Substitutions in a nanobody against a DUF3024 domain-containing protein

The starting design was a 114-residue nanobody (VHH) set against a DUF3024 domain-containing protein from Acidimicrobiaceae. All structures here were computed, and every effect on binding is an estimate that no experiment has tested.

Target sequence: MAVSEFELFKINRYCDQRVPTRARDQVRVESSVRGNTVTIVECRAPWRESLTEWTKHEVARLRVNVSTGKWSLFWRDRNNKWNPYDLVDAGTLDEMLAAIDEDVTCIFWG

Starting design: QVQLVESGGGLVQAGGSLRLSCAASGSLFFIRRMGWYRQAPGKQRELVAAITDRGGTIYADSVKGRFTLSRDNAKNTVYLQMNSLKPEDTAVYYCNVYWFEDYWGQGTQVTVSS

Predicted complex (target, then binder):
Amino acid sequence: MAVSEFELFKINRYCDQRVPTRARDQVRVESSVRGNTVTIVECRAPWRESLTEWTKHEVARLRVNVSTGKWSLFWRDRNNKWNPYDLVDAGTLDEMLAAIDEDVTCIFWG
Amino acid sequence: QVQLVESGGGLVQAGGSLRLSCAASGSLFFIRRMGWYRQAPGKQRELVAAITDRGGTIYADSVKGRFTLSRDNAKNTVYLQMNSLKPEDTAVYYCNVYWFEDYWGQGTQVTVSS
Repeated sequence: MAVSEFELFKINRYCDQRVPTRARDQVRVESSVRGNTVTIVECRAPWRESLTEWTKHEVARLRVNVSTGKWSLFWRDRNNKWNPYDLVDAGTLDEMLAAIDEDVTCIFWG
Repeated sequence: QVQLVESGGGLVQAGGSLRLSCAASGSLFFIRRMGWYRQAPGKQRELVAAITDRGGTIYADSVKGRFTLSRDNAKNTVYLQMNSLKPEDTAVYYCNVYWFEDYWGQGTQVTVSS
């Protein structure tokens, strides 16, 4: 509804391209939708003896304003709070995905 | 388990060069960020250089133009070419890998004599 099937397809396609096929047994990138909000999540297979399940790290959050149709981008700080990503103004989904991918501050992909 | 194997440190005269390498081994196949930090006696550990899986690099201002970081993703190995070395570059150099949290090598000593 707030997020179209086409917009979800674009986000999921981006998520898939962030992980090379050869690495999918160790790393996956997925999206989670709730209302007008889409969260990009990186998942990692157990990688040390103390881990028995995949772990998840919320990478980025995308939100559409239903009144304007504009998308905004958020990042998660070390206190698990979501903050506006100030380097990009609200705009198109493509602009938000490009900002995530470029990652000039290294806060999304490290 | 993640294991970081560092090599290439040593003693060199000012103006000389060294090449550090760090290989990440164990269960991790795809590592997004690798790099080097250094710590001189009595000082805090500081970033020297970092490189992402897509080749983006960041360098400390004090090493720009003199140090070059490169990466072999197939081997999960990072190389730090250190040219025009100065006595102030003397430190223990630590390999760093980020995998939801930071992993550190044991460190390799670099000593630059005048």

Numbering is sequential along each chain and follows no antibody scheme. In the binder's CDR1 loop, Ser27 and Leu28 met target Trp47, Phe29 lay against target Arg22, Ala23 and Gln26, and Phe30 covered target Pro20, Ala23 and Val27. Binder Arg32 formed a salt bridge with target Glu42, and binder Arg33 rested on target Gly110. From CDR2, Arg54 paired with target Asp101. In CDR3, Trp99 and Phe100 both leaned on target Arg44, while Glu101 paired with target Arg48. Each mutant was made from the incumbent, the best design so far.

1. By the model's reckoning, Phe29Pro/Trp99Asp was a weaker binder than the starting design, which remained the incumbent. The mutant could not be placed reliably, so its contacts were unknown. Proline may have distorted the backbone that hydrogen-bonded to target Gln26, and aspartate offered little to replace tryptophan's packing against target Val27, Arg44 and Trp47.

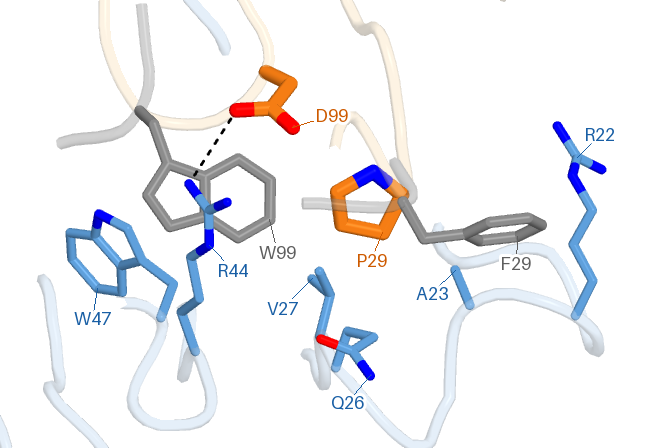
Phe29Pro/Trp99Asp near target Gln26 and Trp47, with old side chains gray, new ones orange and target residues blue. Dashes in these pictures mark polar contacts in a single prediction; the text counts only contacts that most of the models share.

2. Owing to Arg33His/Trp99Leu, the predicted complex weakened greatly, and no dependable pose emerged. Both side chains became smaller, which could have cost position 33 its reach to target Gly110 and position 99 its aromatic contact with target Trp47.

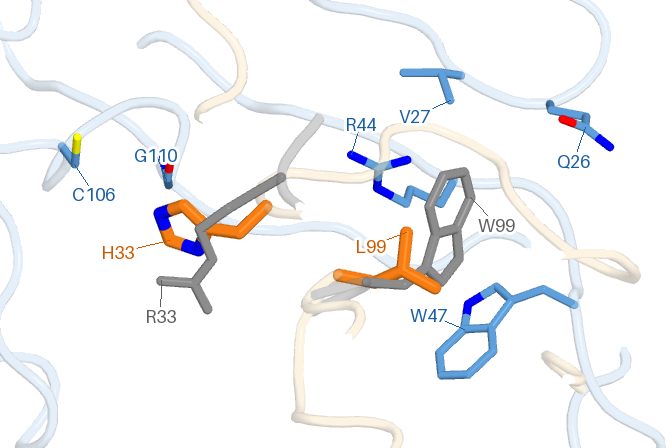
Arg33His/Trp99Leu overlaid on the earlier pose, near target Trp47 and Gly110.

3. Once Arg33His/Glu101Trp was introduced, the nanobody was expected to bind far more loosely. Its position was uncertain, but tryptophan could not have kept glutamate's salt bridge to target Arg48. The cost of also changing the residue against target Gly110 could not be separated out.

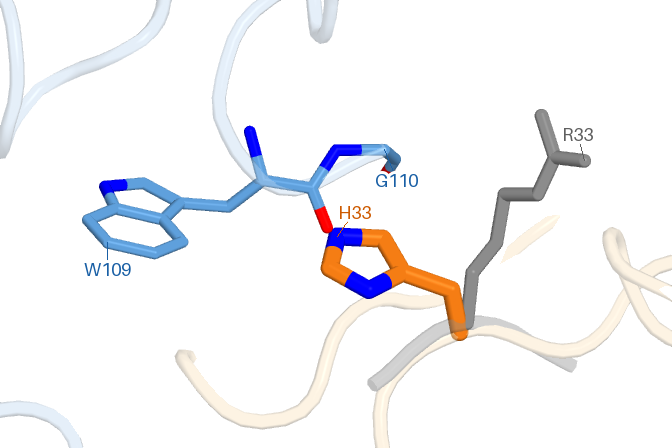
Arg33His overlaid on the earlier pose, beside target Trp109 and Gly110.

4. The computed binding verdict on Phe29Asn/Trp99Glu was much worse, with no trustworthy placement. Two aromatic side chains had given way to a polar one and a charged one, plausibly poor partners for the nonpolar surfaces of target Ala23, Val27 and Trp47.

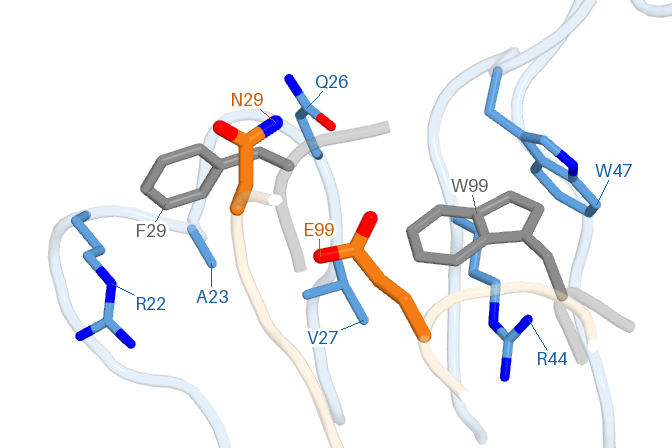
Phe29Asn/Trp99Glu with target Ala23, Gln26, Val27 and Trp47.

5. Relative to the incumbent, Arg33Leu/Phe100Asp made a far poorer predicted binder, and its pose was unresolved. Binder Phe100 had packed against target Arg44, Thr55, Lys56 and His57. Aspartate might seem suited to those basic neighbors, but the lost ring, the change beside target Gly110, or both apparently outweighed any attraction.

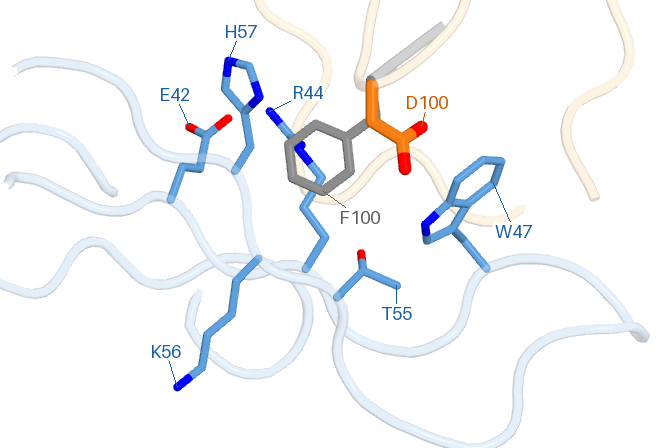
Phe100Asp overlaid on the earlier pose, near target Arg44, Thr55, Lys56 and His57.

6. The Arg33Asp/Glu101Asp mutant was predicted to lose much of its affinity, and no new contacts could be assigned. Position 101 kept its charge but had less reach toward target Arg48. An acid at position 33 may also have been repelled by the chain-terminal carboxylate of target Gly110.

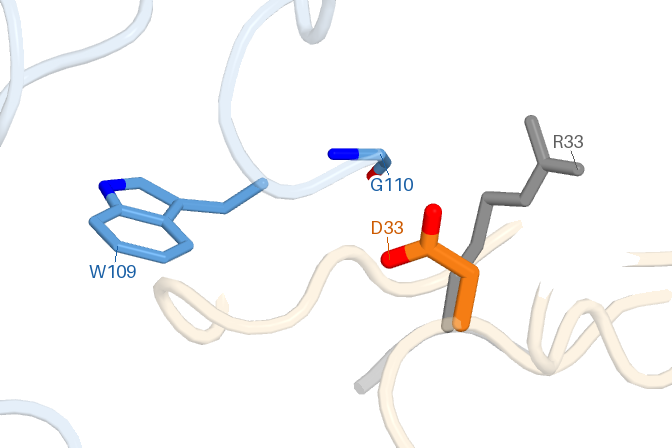
Arg33Asp overlaid on the earlier pose, beside target Trp109 and Gly110.

7. By the model's reckoning, Asp53Ser was about as good a binder as the incumbent, which was retained. The aspartate had only grazed target Arg18, and serine found no lasting partner. Binder Trp99 gained a hydrogen bond to target Glu42, while binder Phe29 and Arg32 lost theirs to target Gln26 and Arg18, respectively. Arg32 also escaped the like charge of that arginine, so these shifts may have balanced.

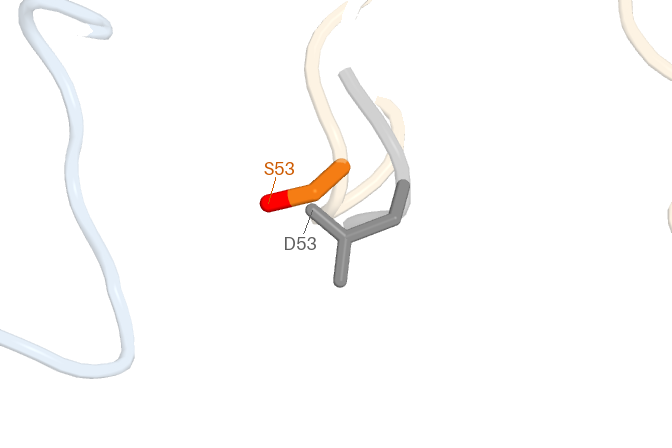
Asp53Ser with the old binder overlaid on the new pose and no target residue near enough to draw.

8. With Phe29Ser/Tyr103Phe, the modeled complex held about as well as before, and the pair was not kept. Ser29 exchanged ring packing for added hydrogen bonds to target Arg22 and Gln26, suggesting that this position could do without an aromatic residue. Position 103 lost its faint contact with target Trp47 and Arg48. Target Val27 now met binder Phe100 instead of Phe30.

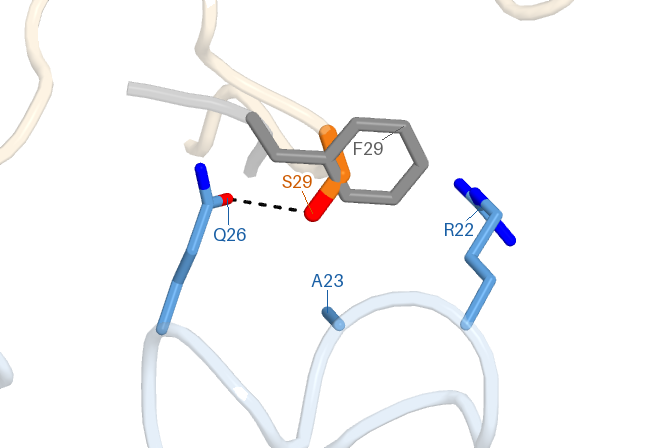
Phe29Ser beside target Arg22, Ala23 and Gln26.

9. Once Trp99Phe was introduced, the nanobody was predicted to bind more tightly, and this mutant became the incumbent. Tryptophan had touched target Val27, Arg44 and Trp47, whereas phenylalanine touched only Trp47, and binder Phe100 lost target Thr55. These contacts did not explain the gain, though a smaller ring may have let CDR3 settle more comfortably.

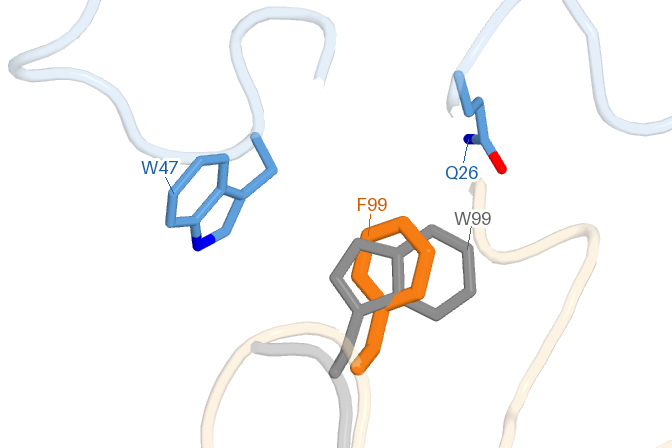
Trp99Phe near target Gln26 and Trp47, with the old binder overlaid on the new pose.

10. For Arg54Glu, the computed verdict was a large loss of binding, without a credible pose. The arginine had packed against target Arg18, despite their like charges, and formed a salt bridge with target Asp101. Reversing its charge presumably turned that bridge into a repulsion that any attraction to Arg18 could not repay.

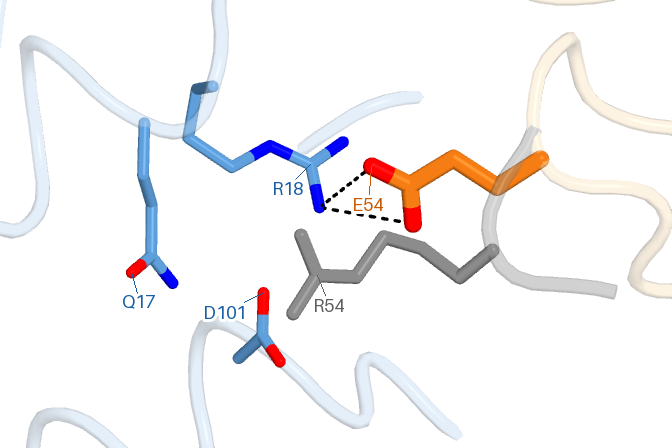
Arg54Glu with target Gln17, Arg18 and Asp101.

11. Relative to the incumbent, Phe29Asp/Phe100Gln made a much poorer binder in the model, which could not settle on a placement. In the incumbent, Phe29 lay against target Gln26, and Phe100 sat among target Val27, Glu42, Arg44 and Trp47. Glutamine probably filled that space poorly, though the new charge at position 29 could share the blame.

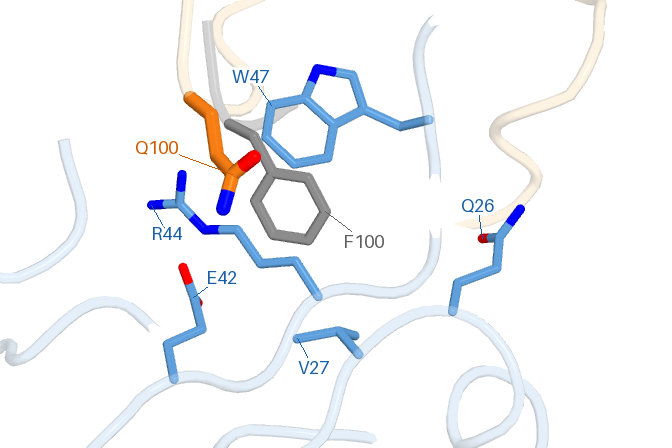
Phe100Gln overlaid on the earlier pose, among target Val27, Glu42, Arg44 and Trp47.

12. The Phe30Gly/Asp53Arg mutant was expected to lose a great deal of affinity, and its geometry was uncertain. Glycine removed the side chain covering target Pro20 and Ala23. Binder Asp53 formed a salt bridge with target Arg18 in this incumbent, so arginine there probably added repulsion.

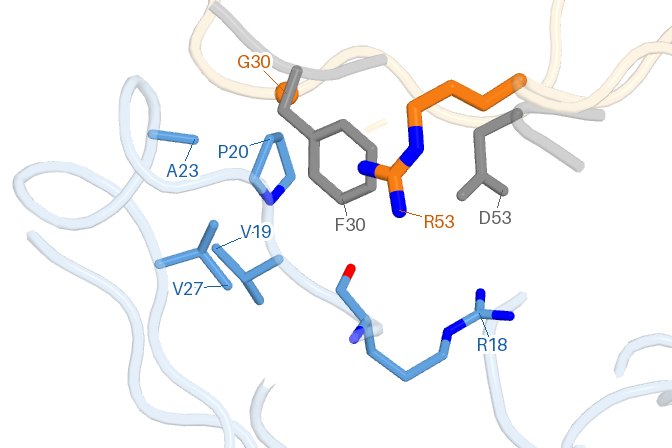
Phe30Gly/Asp53Arg overlaid on the earlier pose, near target Arg18, Pro20 and Ala23.

13. By the model's reckoning, Arg32Leu/Phe99Tyr was a far weaker binder than the incumbent, with no reliable pose. Arg32 had rested on target Trp109 and paired with target Glu42, a salt bridge leucine cannot make. That seemed the likelier cause, but the hydroxyl added near target Trp47 was not tested alone.

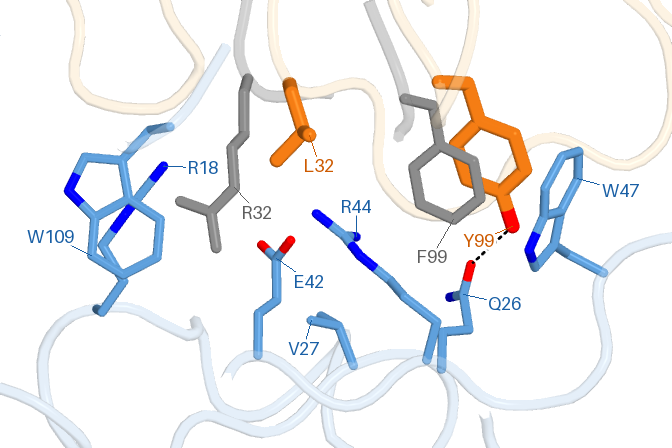
Arg32Leu/Phe99Tyr with target Glu42, Trp47 and Trp109.

14. Owing to Phe29Met/Phe30Leu, the predicted complex strengthened greatly, and both substitutions joined Trp99Phe in the incumbent. Phe29 had packed only against target Gln26. Met29 spread across target Arg22, Ala23 and Gln26, keeping the backbone hydrogen bond to Gln26 but not the one to Arg22. Leu30 retained target Pro20 and traded Ala23 for Val19 and Val27. Flexible aliphatic chains may have fitted this patch better than flat rings, although neither substitution could be credited alone.

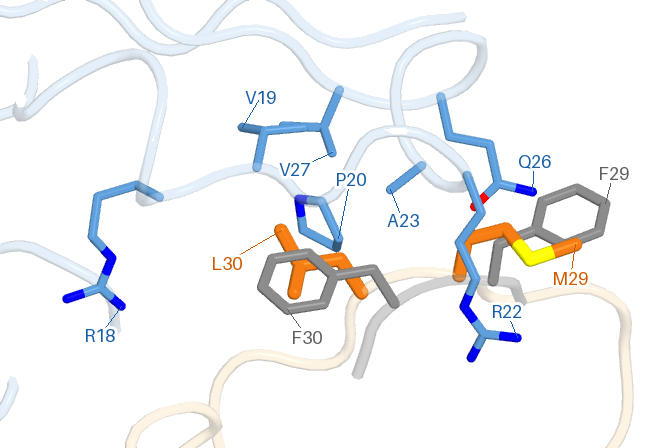
Phe29Met/Phe30Leu with target Val19, Pro20, Arg22, Ala23, Gln26 and Val27.

15. Once Leu28Lys/Tyr98Pro was introduced, modeled binding became far looser and the pose indeterminate. Leu28 had only brushed target Gln26, whereas Tyr98 had packed against target Gly110. Proline removed that ring and may have bent the base of CDR3, though the lysine could also have contributed.

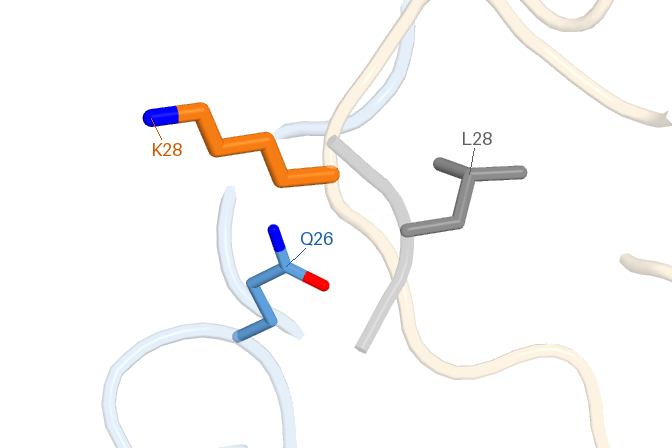
Leu28Lys overlaid on the earlier pose, beside target Gln26.

16. The predicted verdict on Glu101Phe was much worse binding. The salt bridge to target Arg48 disappeared, and phenylalanine made only glancing contact with target Trp47. As a lone substitution, it gave good reason to infer that this charge pair mattered.

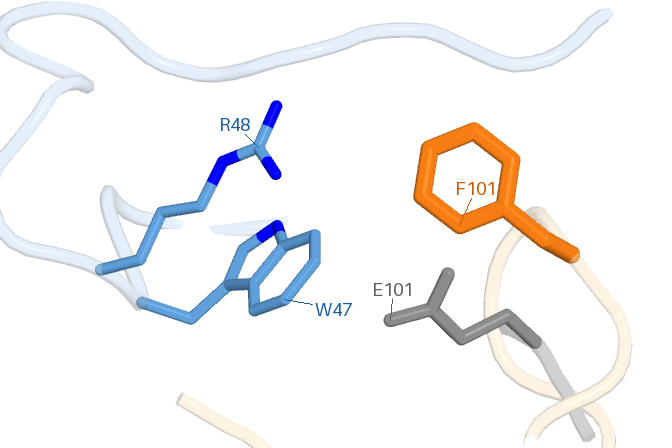
Glu101Phe beside target Trp47 and Arg48.

17. Relative to the incumbent, Phe100Met/Glu101Gln made a far poorer predicted binder. Methionine kept target Arg44 and Trp47 but lost Val27 and Glu42, while neutral glutamine gave up the bridge to target Arg48. Binder Ser27 also lost its hydrogen bond to target Gln26. New contacts from binder Leu30 and Phe99 to target Arg44 apparently did not compensate.

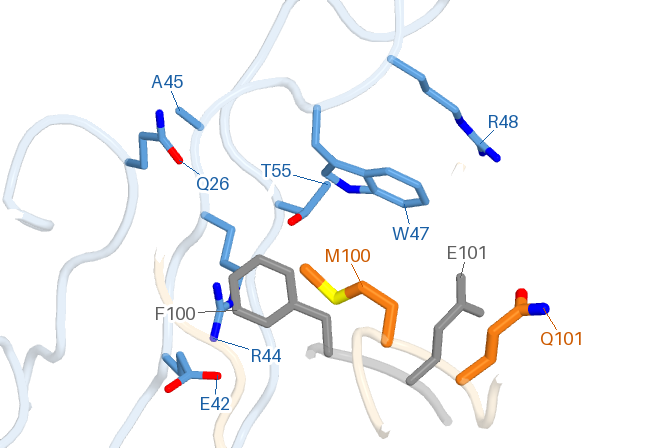
Phe100Met/Glu101Gln with target Glu42, Arg44, Trp47 and Arg48.

The best design overall carried Phe29Met/Phe30Leu/Trp99Phe. It was predicted to bind far better than the starting design, with moderate confidence in its modeled interface.

Final design: QVQLVESGGGLVQAGGSLRLSCAASGSLMLIRRMGWYRQAPGKQRELVAAITDRGGTIYADSVKGRFTLSRDNAKNTVYLQMNSLKPEDTAVYYCNVYFFEDYWGQGTQVTVSS

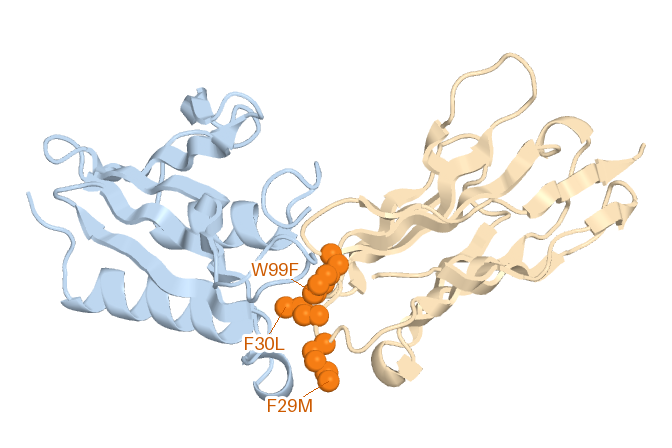
The final complex, with the target pale blue, the binder pale orange and side chains that differ from the start as orange spheres.

Against this target, the predictions favored a hydrophobic center flanked by salt bridges. In CDR1, they preferred methionine at 29 together with leucine at 30, covering the target patch from Val19 to Val27, with backbone hydrogen bonds to target Gln26. In CDR3, they preferred phenylalanine to tryptophan at 99, and supported keeping Phe100 against target Val27, Glu42, Arg44 and Trp47.

The best-supported charge pairs were binder Arg54 with target Asp101 and binder Glu101 with target Arg48. Evidence for binder Arg32 at target Glu42, for binder Arg33 and Tyr98 at target Gly110, and for binder Phe100 came only from double mutants. Binder Asp53 paired with target Arg18 in the final design, although serine had been tolerated there in the starting one. The predictions argued against removing or reversing the charges at binder positions 54 and 101 and, less directly, against putting proline or glycine into the contact loops or polar side chains at positions 99 and 100.